The target is the putative PTS IIA-like nitrogen-regulatory protein PtsN from Desulfobulbaceae.

Target sequence: MNAIEQIVIITELKATGKKEVLRELAAAAVEQHPGLELEGLCAILEEREELGSTGIGDGVAIPHGKVPELAEMVMVFGRSTQGIPFAAQDGRPVHLFFLLLAPAASSTPYLGRLAELARFLRDHQIRARLQQAESREELARILRDEGQEGNHEQG

Starting minibinder: MPSASEYKNLSRKELEKELKKAFKEALKKAKKKLSPEEMKQLKEAMDELMYLFRKNGGSPSIFPFIKDLIDIFVQ

The predicted pose of the binder on its target:
């Protein structure tokens, strides 16, 4: 269950708008996976957003799409301290972006990554720690620790 | 033909029922393709997604998102 340990991290997003942030996240994916084409990736992500914002509330968005040329799943985490208007479901700006790019073929080797992502999405303490982190290393540590099933239980 | 607009008129309980139905269908497809270990991982992920749905009040917007995640990870 180490999928999040390999996540690409953008410590502070420069984008201030919805299309701009999708492009910034996609560009980070392309930088790590040069076989990807940026404009095609942006089109996939924008097309998905037209079906309904992936900003699910509580300052979180999960832009995603299937990418035919990928051999393996790609994840990018991006943070905006100030928040970005993303038409999120609760009307609030989004601070934490989890880009998810899946190969068109089976993604079964990445099922553990789905469970890890869901745990991050439900735990407001983890989200607060990510928003408050002061360095890329701290962000990576938080993402890595929660990917290994952190100590959430009390008592 | 489930879309976000189609789900706007459903109650929280009806949406939960539809989500459980989608999970059951996904598990049927996966059983032919996945090892028992991979099936366990999928079931755990689905449990986490159900919790997310309930925590977010079962809104019509979160349901299509959760279904998209399932479709990404299960053919």
């Amino acid at each position: 269950m180490n999928a999040i340990e390999q996540i690409v991290i953008i410590t502070e997003l420069k984008a201030t708008g919805k299309k701009e942030v999708l492009r910034e996240l996609a560009a980070a994916a392309v930088e790590q996976h040069p076989g990807l084409e940026l404009e095609g990736l942006c089109a996939i992500l924008e097309e998905r957003e037209e079906l309904g914002s992936t900003g699910i509330g509580d300052g979180v968005a999960i832009p995603h799409g299937k990418v035919p040329e990928l051999a393996e799943m790609v994840m990018v985490f991006g943070r905006s301290t100030q928040g970005i208007p993303f038409a999120a479901q609760d009307g609030r700006p989004v601070h934490l972006f989890f880009l998810l790019l899946a190969p068109a073929a089976s993604s079964t080797p990445y099922l553990g990554r789905l469970a890890e992502l869901a745990r991050f999405l439900r735990d407001h303490q983890i989200r607060a720690r990510l928003q408050q982190a002061e360095s890329r290393e701290e962000l990576a540590r938080i993402l890595r620790d929660e990917g290994q099933e952190g100590n959430h239980e009390q008592g | 033909m489930p879309s976000a607009s189609e789900y706007k008129n459903l109650s929280r309980k009806e949406l939960e029922k539809e989500l459980k139905k989608a999970f059951k269908e996904a598990l049927k497809k996966a059983k032919k393709k996945l090892s028992p270990e991979e099936m366990k991982q999928l079931k755990e992920a689905m449990d986490e997604l159900m919790y997310l749905f309930r925590k977010n009040g079962g809104s019509p917007s979160i349901f299509p998102f959760i279904k998209d995640l399932i479709d990404i990870f299960v053919q």

All structures and outcomes here are computed predictions, not laboratory measurements.

## Trial 1: E38Q/Q41A/A45K/N56T

In silico, E38Q/Q41A/A45K/N56T should lower affinity sharply relative to the starting design, our first baseline. All four sites lie on binder helix 3. A45 rests against target L114 and A115, while E38, Q41 and N56 only graze the target. The variant cannot be placed reliably, and no single mutation can be blamed yet.

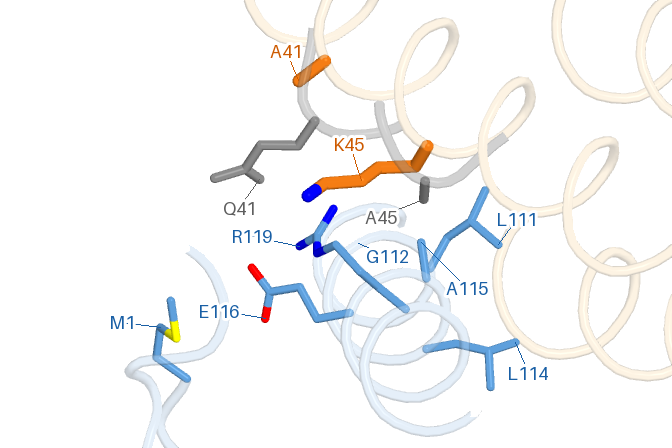
A45K and Q41A near target L111, L114 and A115, with old side chains gray, new ones orange and target residues blue. These views use one predicted model apiece and draw its polar contacts as dashes; the text goes by what most predictions agree on, which may be fewer bonds.

## Trial 2: K55N

The predicted affinity class for K55N is essentially unaltered. Binder K55, on helix 3, lies against target R122, and the shorter asparagine keeps no lasting contact. A contact between two positively charged side chains probably offers little to lose.

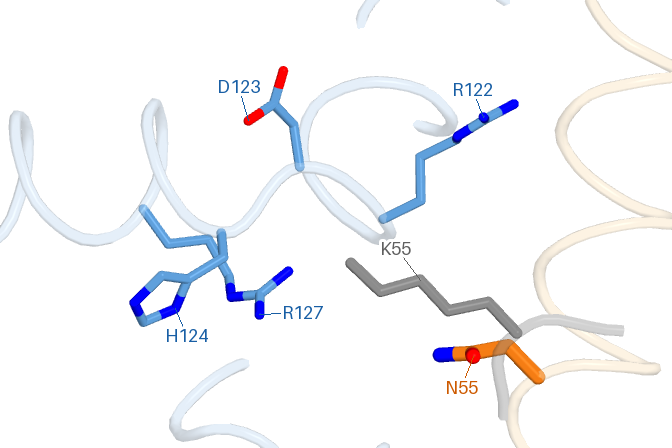
K55N beside target R122, D123 and R127.

## Trial 3: A45K

Modelled binding after A45K alone is worse than that of the baseline. The alanine's methyl group meets target L114 and A115, whereas the lysine variant has no dependable pose. A charged group is likely a poor match for this nonpolar patch.

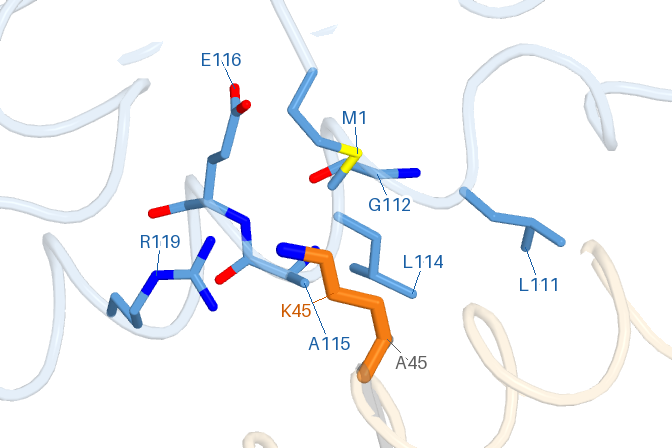
A45K laid onto the baseline pose, near target L114 and A115.

## Trial 4: L49H

On this prediction, L49H would make binding weaker. Binder L49, on helix 3, only brushes target L114 and A118, yet histidine leaves the binding mode uncertain. Such light contact does not explain the loss, though a polar ring may suit these hydrophobic neighbors poorly.

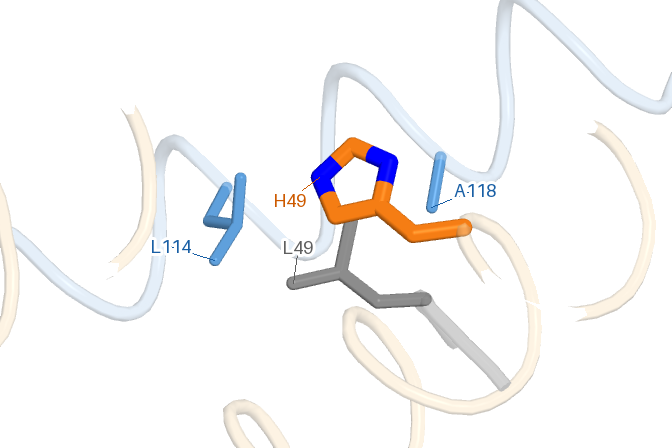
L49H with target L114 and A118.

## Trial 5: E38F/A45D

In silico, E38F/A45D should greatly lower affinity, and no reliable complex emerges. Binder E38 sits at the edge of target T108 and L111, and A45 faces target L114 and A115. Aspartate, like lysine, would bring a charge to that nonpolar surface, but the phenylalanine may share responsibility.

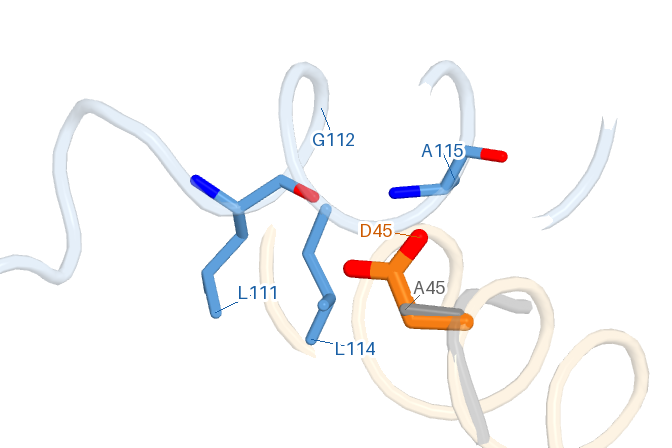
A45D laid onto the baseline pose, near target L111, L114 and A115.

## Trial 6: L49R/K55L

The predicted affinity class for L49R/K55L is severely compromised. The pose is too uncertain to show what replaces the contacts of binder L49 with target L114 and A118, or of binder K55 with target R122. Since position 55 tolerates asparagine, arginine in the hydrophobic setting of position 49 is the likelier cause, although it is not tested alone.

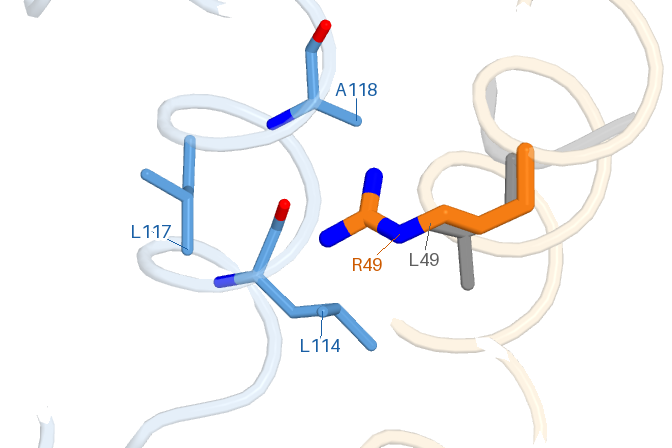
L49R laid onto the baseline pose, near target L114, L117 and A118.

## Trial 7: K55E

Computed binding after K55E is on par with the baseline. Glutamate could in principle pair with target R122, which the lysine touches, but it makes no persistent contact. Elsewhere, binder S61 gains a backbone hydrogen bond to target Q89, with no evident benefit.

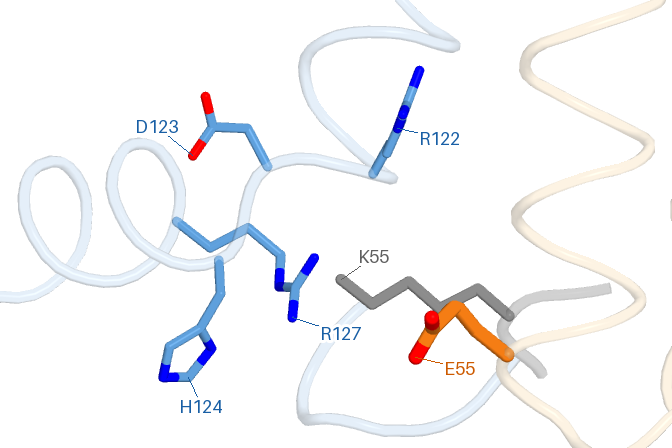
K55E beside target R122, H124 and R127.

## Trial 8: N56I

On this prediction, N56I would make binding no different. The binder's asparagine skims target I56 and D58, and isoleucine settles more closely against I56 and G57 of that target loop. The added nonpolar contact brings no clear gain.

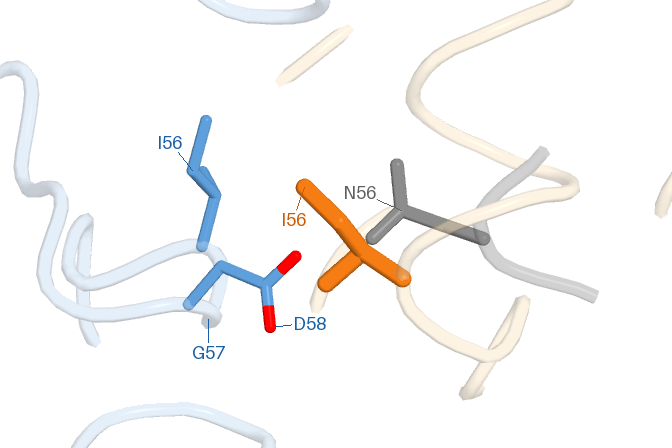
Binder N56I against target I56, G57 and D58.

## Trial 9: L42W/L69Y

In silico, L42W/L69Y should lower affinity. Binder L42, on helix 3, meets target L111, and binder L69, on helix 4, meets target L114. With both replaced, the fit becomes uncertain. One or both aromatic rings may be too bulky for these leucine-to-leucine contacts.

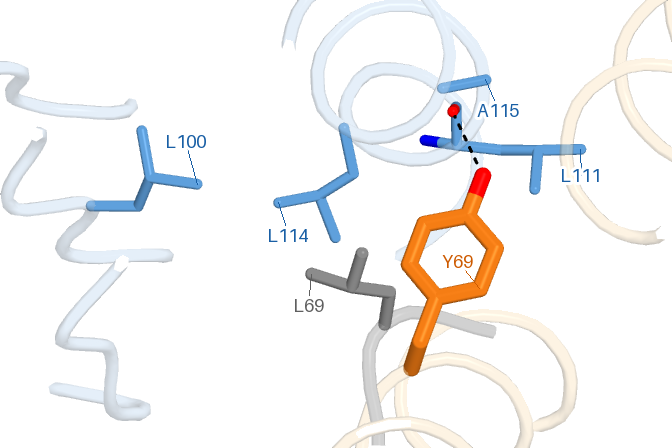
L69Y near target L100, L111 and L114.

## Trial 10: L49Y

The predicted affinity class for L49Y is compromised. The leucine's slight contact with target L114 and A118 again gives way to an unresolved pose. Histidine, arginine and tyrosine are all bulkier and more polar than leucine, so the site may need a compact aliphatic residue, either for the interface or for the binder's own fold.

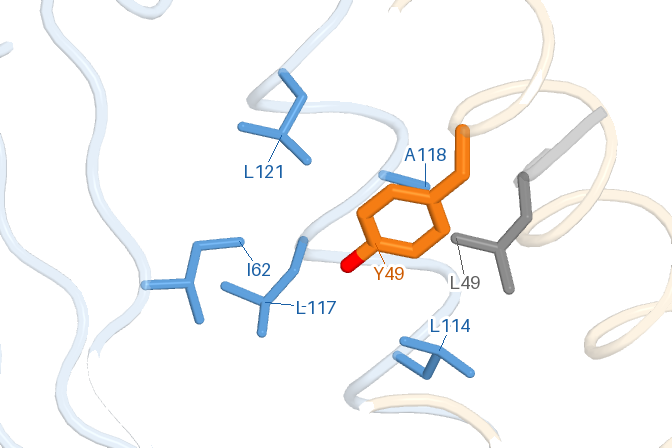
L49Y among target I62, L114, A118 and L121.

## Trial 11: P64V

Modelled binding after P64V is far better than that of the baseline, and the variant becomes the new baseline. The proline, in binder helix 4, has no consistent target contact, and valine only grazes target R48. Elsewhere, binder M1 and S3 now reach target L51, and binder K55 forms a salt bridge with target D58.

The valine's own contact seems too small to explain the gain. Proline lacks a backbone NH for helical hydrogen bonding, so replacing it may regularize helix 4 and seat the whole binder better.

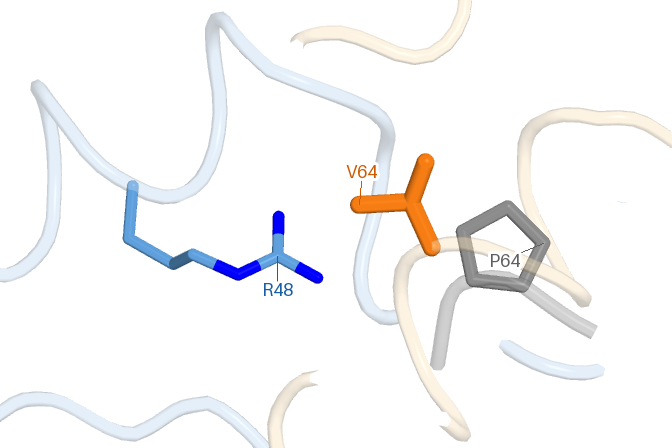
P64V beside target R48.

## Trial 12: D68S

On this prediction, D68S would make binding stronger, and it joins the baseline. The aspartate, on binder helix 4, forms a salt bridge with target R48 and a hydrogen bond with target H64. Serine gives up the charge but hydrogen-bonds to both. Binder V64 also gains contact with target L51, and binder L69 with target H64. A smaller, neutral side chain may let the helix settle closer while costing less to remove from water.

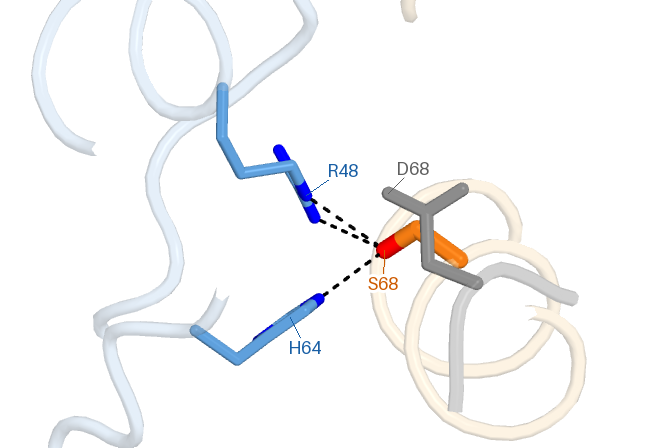
D68S with target R48 and H64.

## Trial 13: S3P/L34F/F65I/S68A

In silico, S3P/L34F/F65I/S68A should lower affinity sharply. Binder F65, on helix 4, spans target T54, I56, I62 and H64, but isoleucine reaches only T54 and I56. Alanine at binder position 68 still touches target H64 but cannot make serine's hydrogen bonds. In the binder's loops, F34 trades target T108 for P109, and P3 stays on target L51. The lost ring and hydroxyl are plausible causes, but neither is isolated.

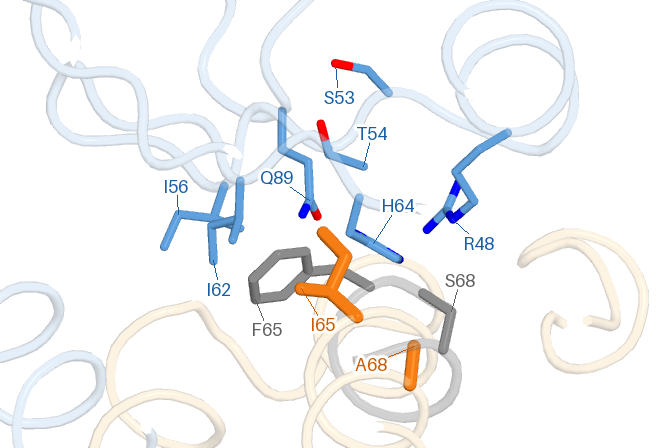
F65I and S68A with target R48, T54, I56, I62 and H64.

## Trial 14: F73W

The predicted affinity class for F73W is compromised. Binder F73, late in helix 4, nestles among target M73, S107, Y110, L111 and L114. Tryptophan keeps most of these, trades S107 for A102 and adds a backbone hydrogen bond to target S106. However, binder Q41 loses target L111 and binder E48 loses target R119. In this baseline the larger ring may shift helix 3, though the contacts give no clear explanation.

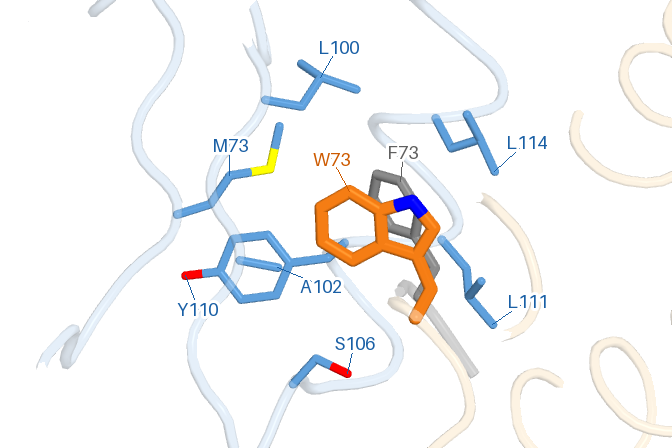
F73W among target M73, A102, S106, Y110 and L114.

## Trial 15: F73L

Computed binding after F73L is on par with the baseline. Leucine retains target M73, Y110 and L114 but lets go of S107 and L111. Some contacts elsewhere also lapse, including that of binder E48 with target R119, which weakens it as an explanation for F73W. The pocket appears to accept a hydrophobic side chain without a ring.

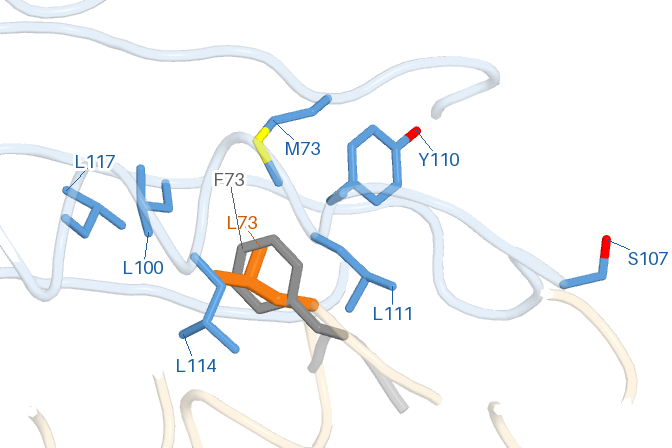
F73L among target M73, Y110, L111 and L114.

## Trial 16: A45L/S61Q

On this prediction, A45L/S61Q would make binding stronger, and both mutations are carried forward. Leucine meets target L114 and A115 as alanine does, with more nonpolar surface, suggesting that charge rather than size troubled the earlier substitutions. On binder helix 4, S61 hydrogen-bonds to the backbone of target S53. The longer glutamine keeps that bond, adds one to the backbone of target G55 and lies against target S53 and Q89. Either mutation, or both, could supply the gain.

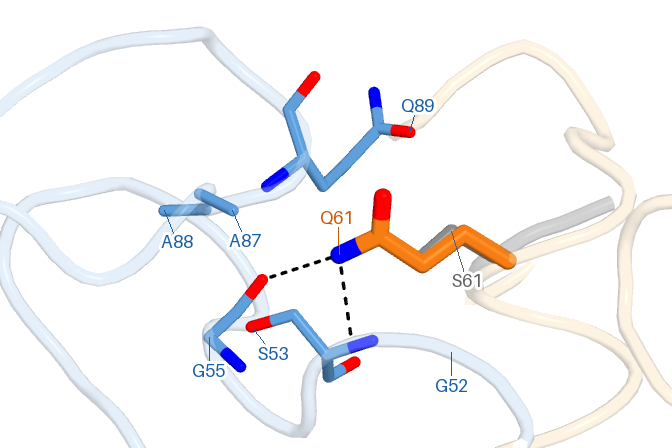
S61Q with target S53, G55 and Q89.

## Trial 17: S3P

In silico, S3P should not alter affinity. Serine and proline both touch target L51 from the binder's N-terminal loop, so the hydroxyl seems dispensable. This also makes S3P an unlikely cause of the drop in trial 13.

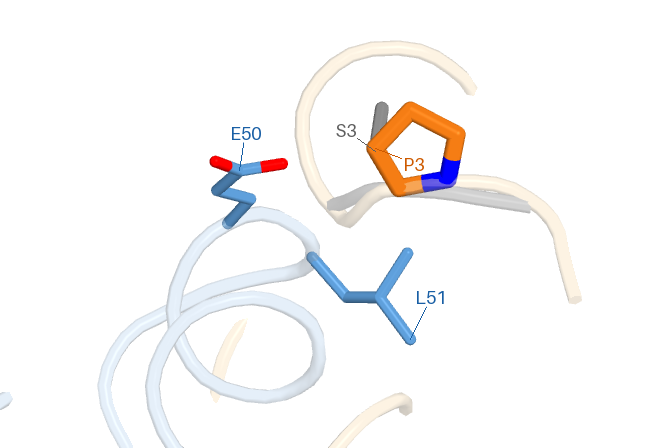
S3P beside target E50 and L51.

## Trial 18: Q41G/L69I/F73W/Q75N

The predicted affinity class for Q41G/L69I/F73W/Q75N is improved, and all four enter the baseline. Compared with phenylalanine, binder W73 leaves target M73 and reaches target H64, while keeping L100, A102, S107 and L114. Binder I69 touches target H64, as leucine does. Glycine at position 41 loosens contact with target L111 and G112, and the terminal N75 loses glutamine's faint contact with target K66. Binder E38 gains contact with target P109, and binder K55 moves away from the like-charged target R127.

F73W alone is unfavorable in trial 14, so its effect may depend on its surroundings, or the other mutations may outweigh it.

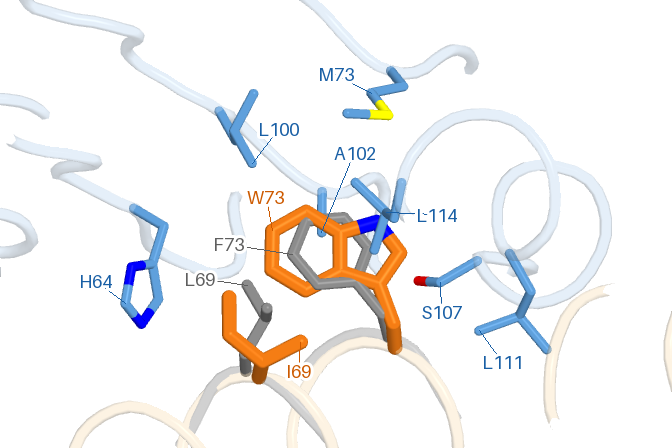
F73W and L69I with target H64, L100, A102 and L114.

## Trial 19: E38Q/E44I/E48Q/I69L

Modelled binding after E38Q/E44I/E48Q/I69L is far worse than that of the baseline. Binder E38 hydrogen-bonds to target T108, which glutamine merely skims. Binder E44 and E48 form salt bridges with target R119 and R122 respectively, and both bridges disappear, although I44 touches target A115 and Q48 stays against target A118 and R119. Binder L69 keeps its contact with target H64. Stripping negative charge from helix 3 opposite these arginines is the likeliest cause, but no mutation is isolated.

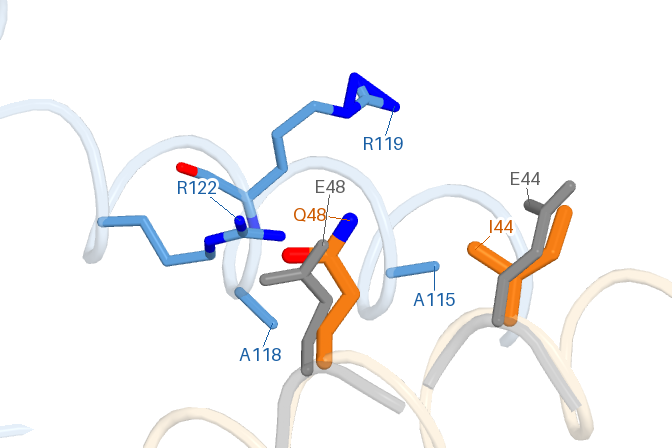
E48Q and E44I facing target A115, R119 and R122.

## What the target wants

The best design comes from trial 18 and carries Q41G/A45L/S61Q/P64V/D68S/L69I/F73W/Q75N. It has a confidently modelled interface and is predicted to bind far better than the start.

Final sequence: MPSASEYKNLSRKELEKELKKAFKEALKKAKKKLSPEEMKGLKELMDELMYLFRKNGGSPQIFVFIKSIIDIWVN

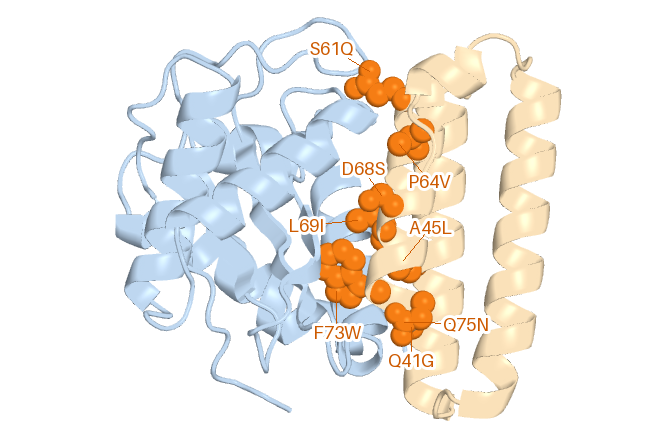
The final complex, with the target pale blue, the binder pale orange and side chains that differ from the start as orange spheres.

On binder helix 3, the predictions favor aliphatic residues at 42, 45 and 49, facing the target helix around L111, L114, A115 and A118. They also favor keeping glutamates at 38, 44 and 48 to meet target T108, R119 and R122, though these are supported only as a group.

On binder helix 4, the clearest evidence is for valine in place of proline at 64, and for a small hydrogen-bonding serine at 68 by target R48 and H64. Combined mutations support glutamine at 61 for the backbone of target S53 and G55, and phenylalanine at 65 over target I56, I62 and H64. Position 73 suits a hydrophobic residue near target L114, with tryptophan favored only alongside other changes.

Binder positions 3, 55 and 56 look tolerant in the baselines tested. The predictions argue against charge at 45, bulky polar residues at 49, aromatic rings at both 42 and 69, and neutralizing the interface glutamates of helix 3 together.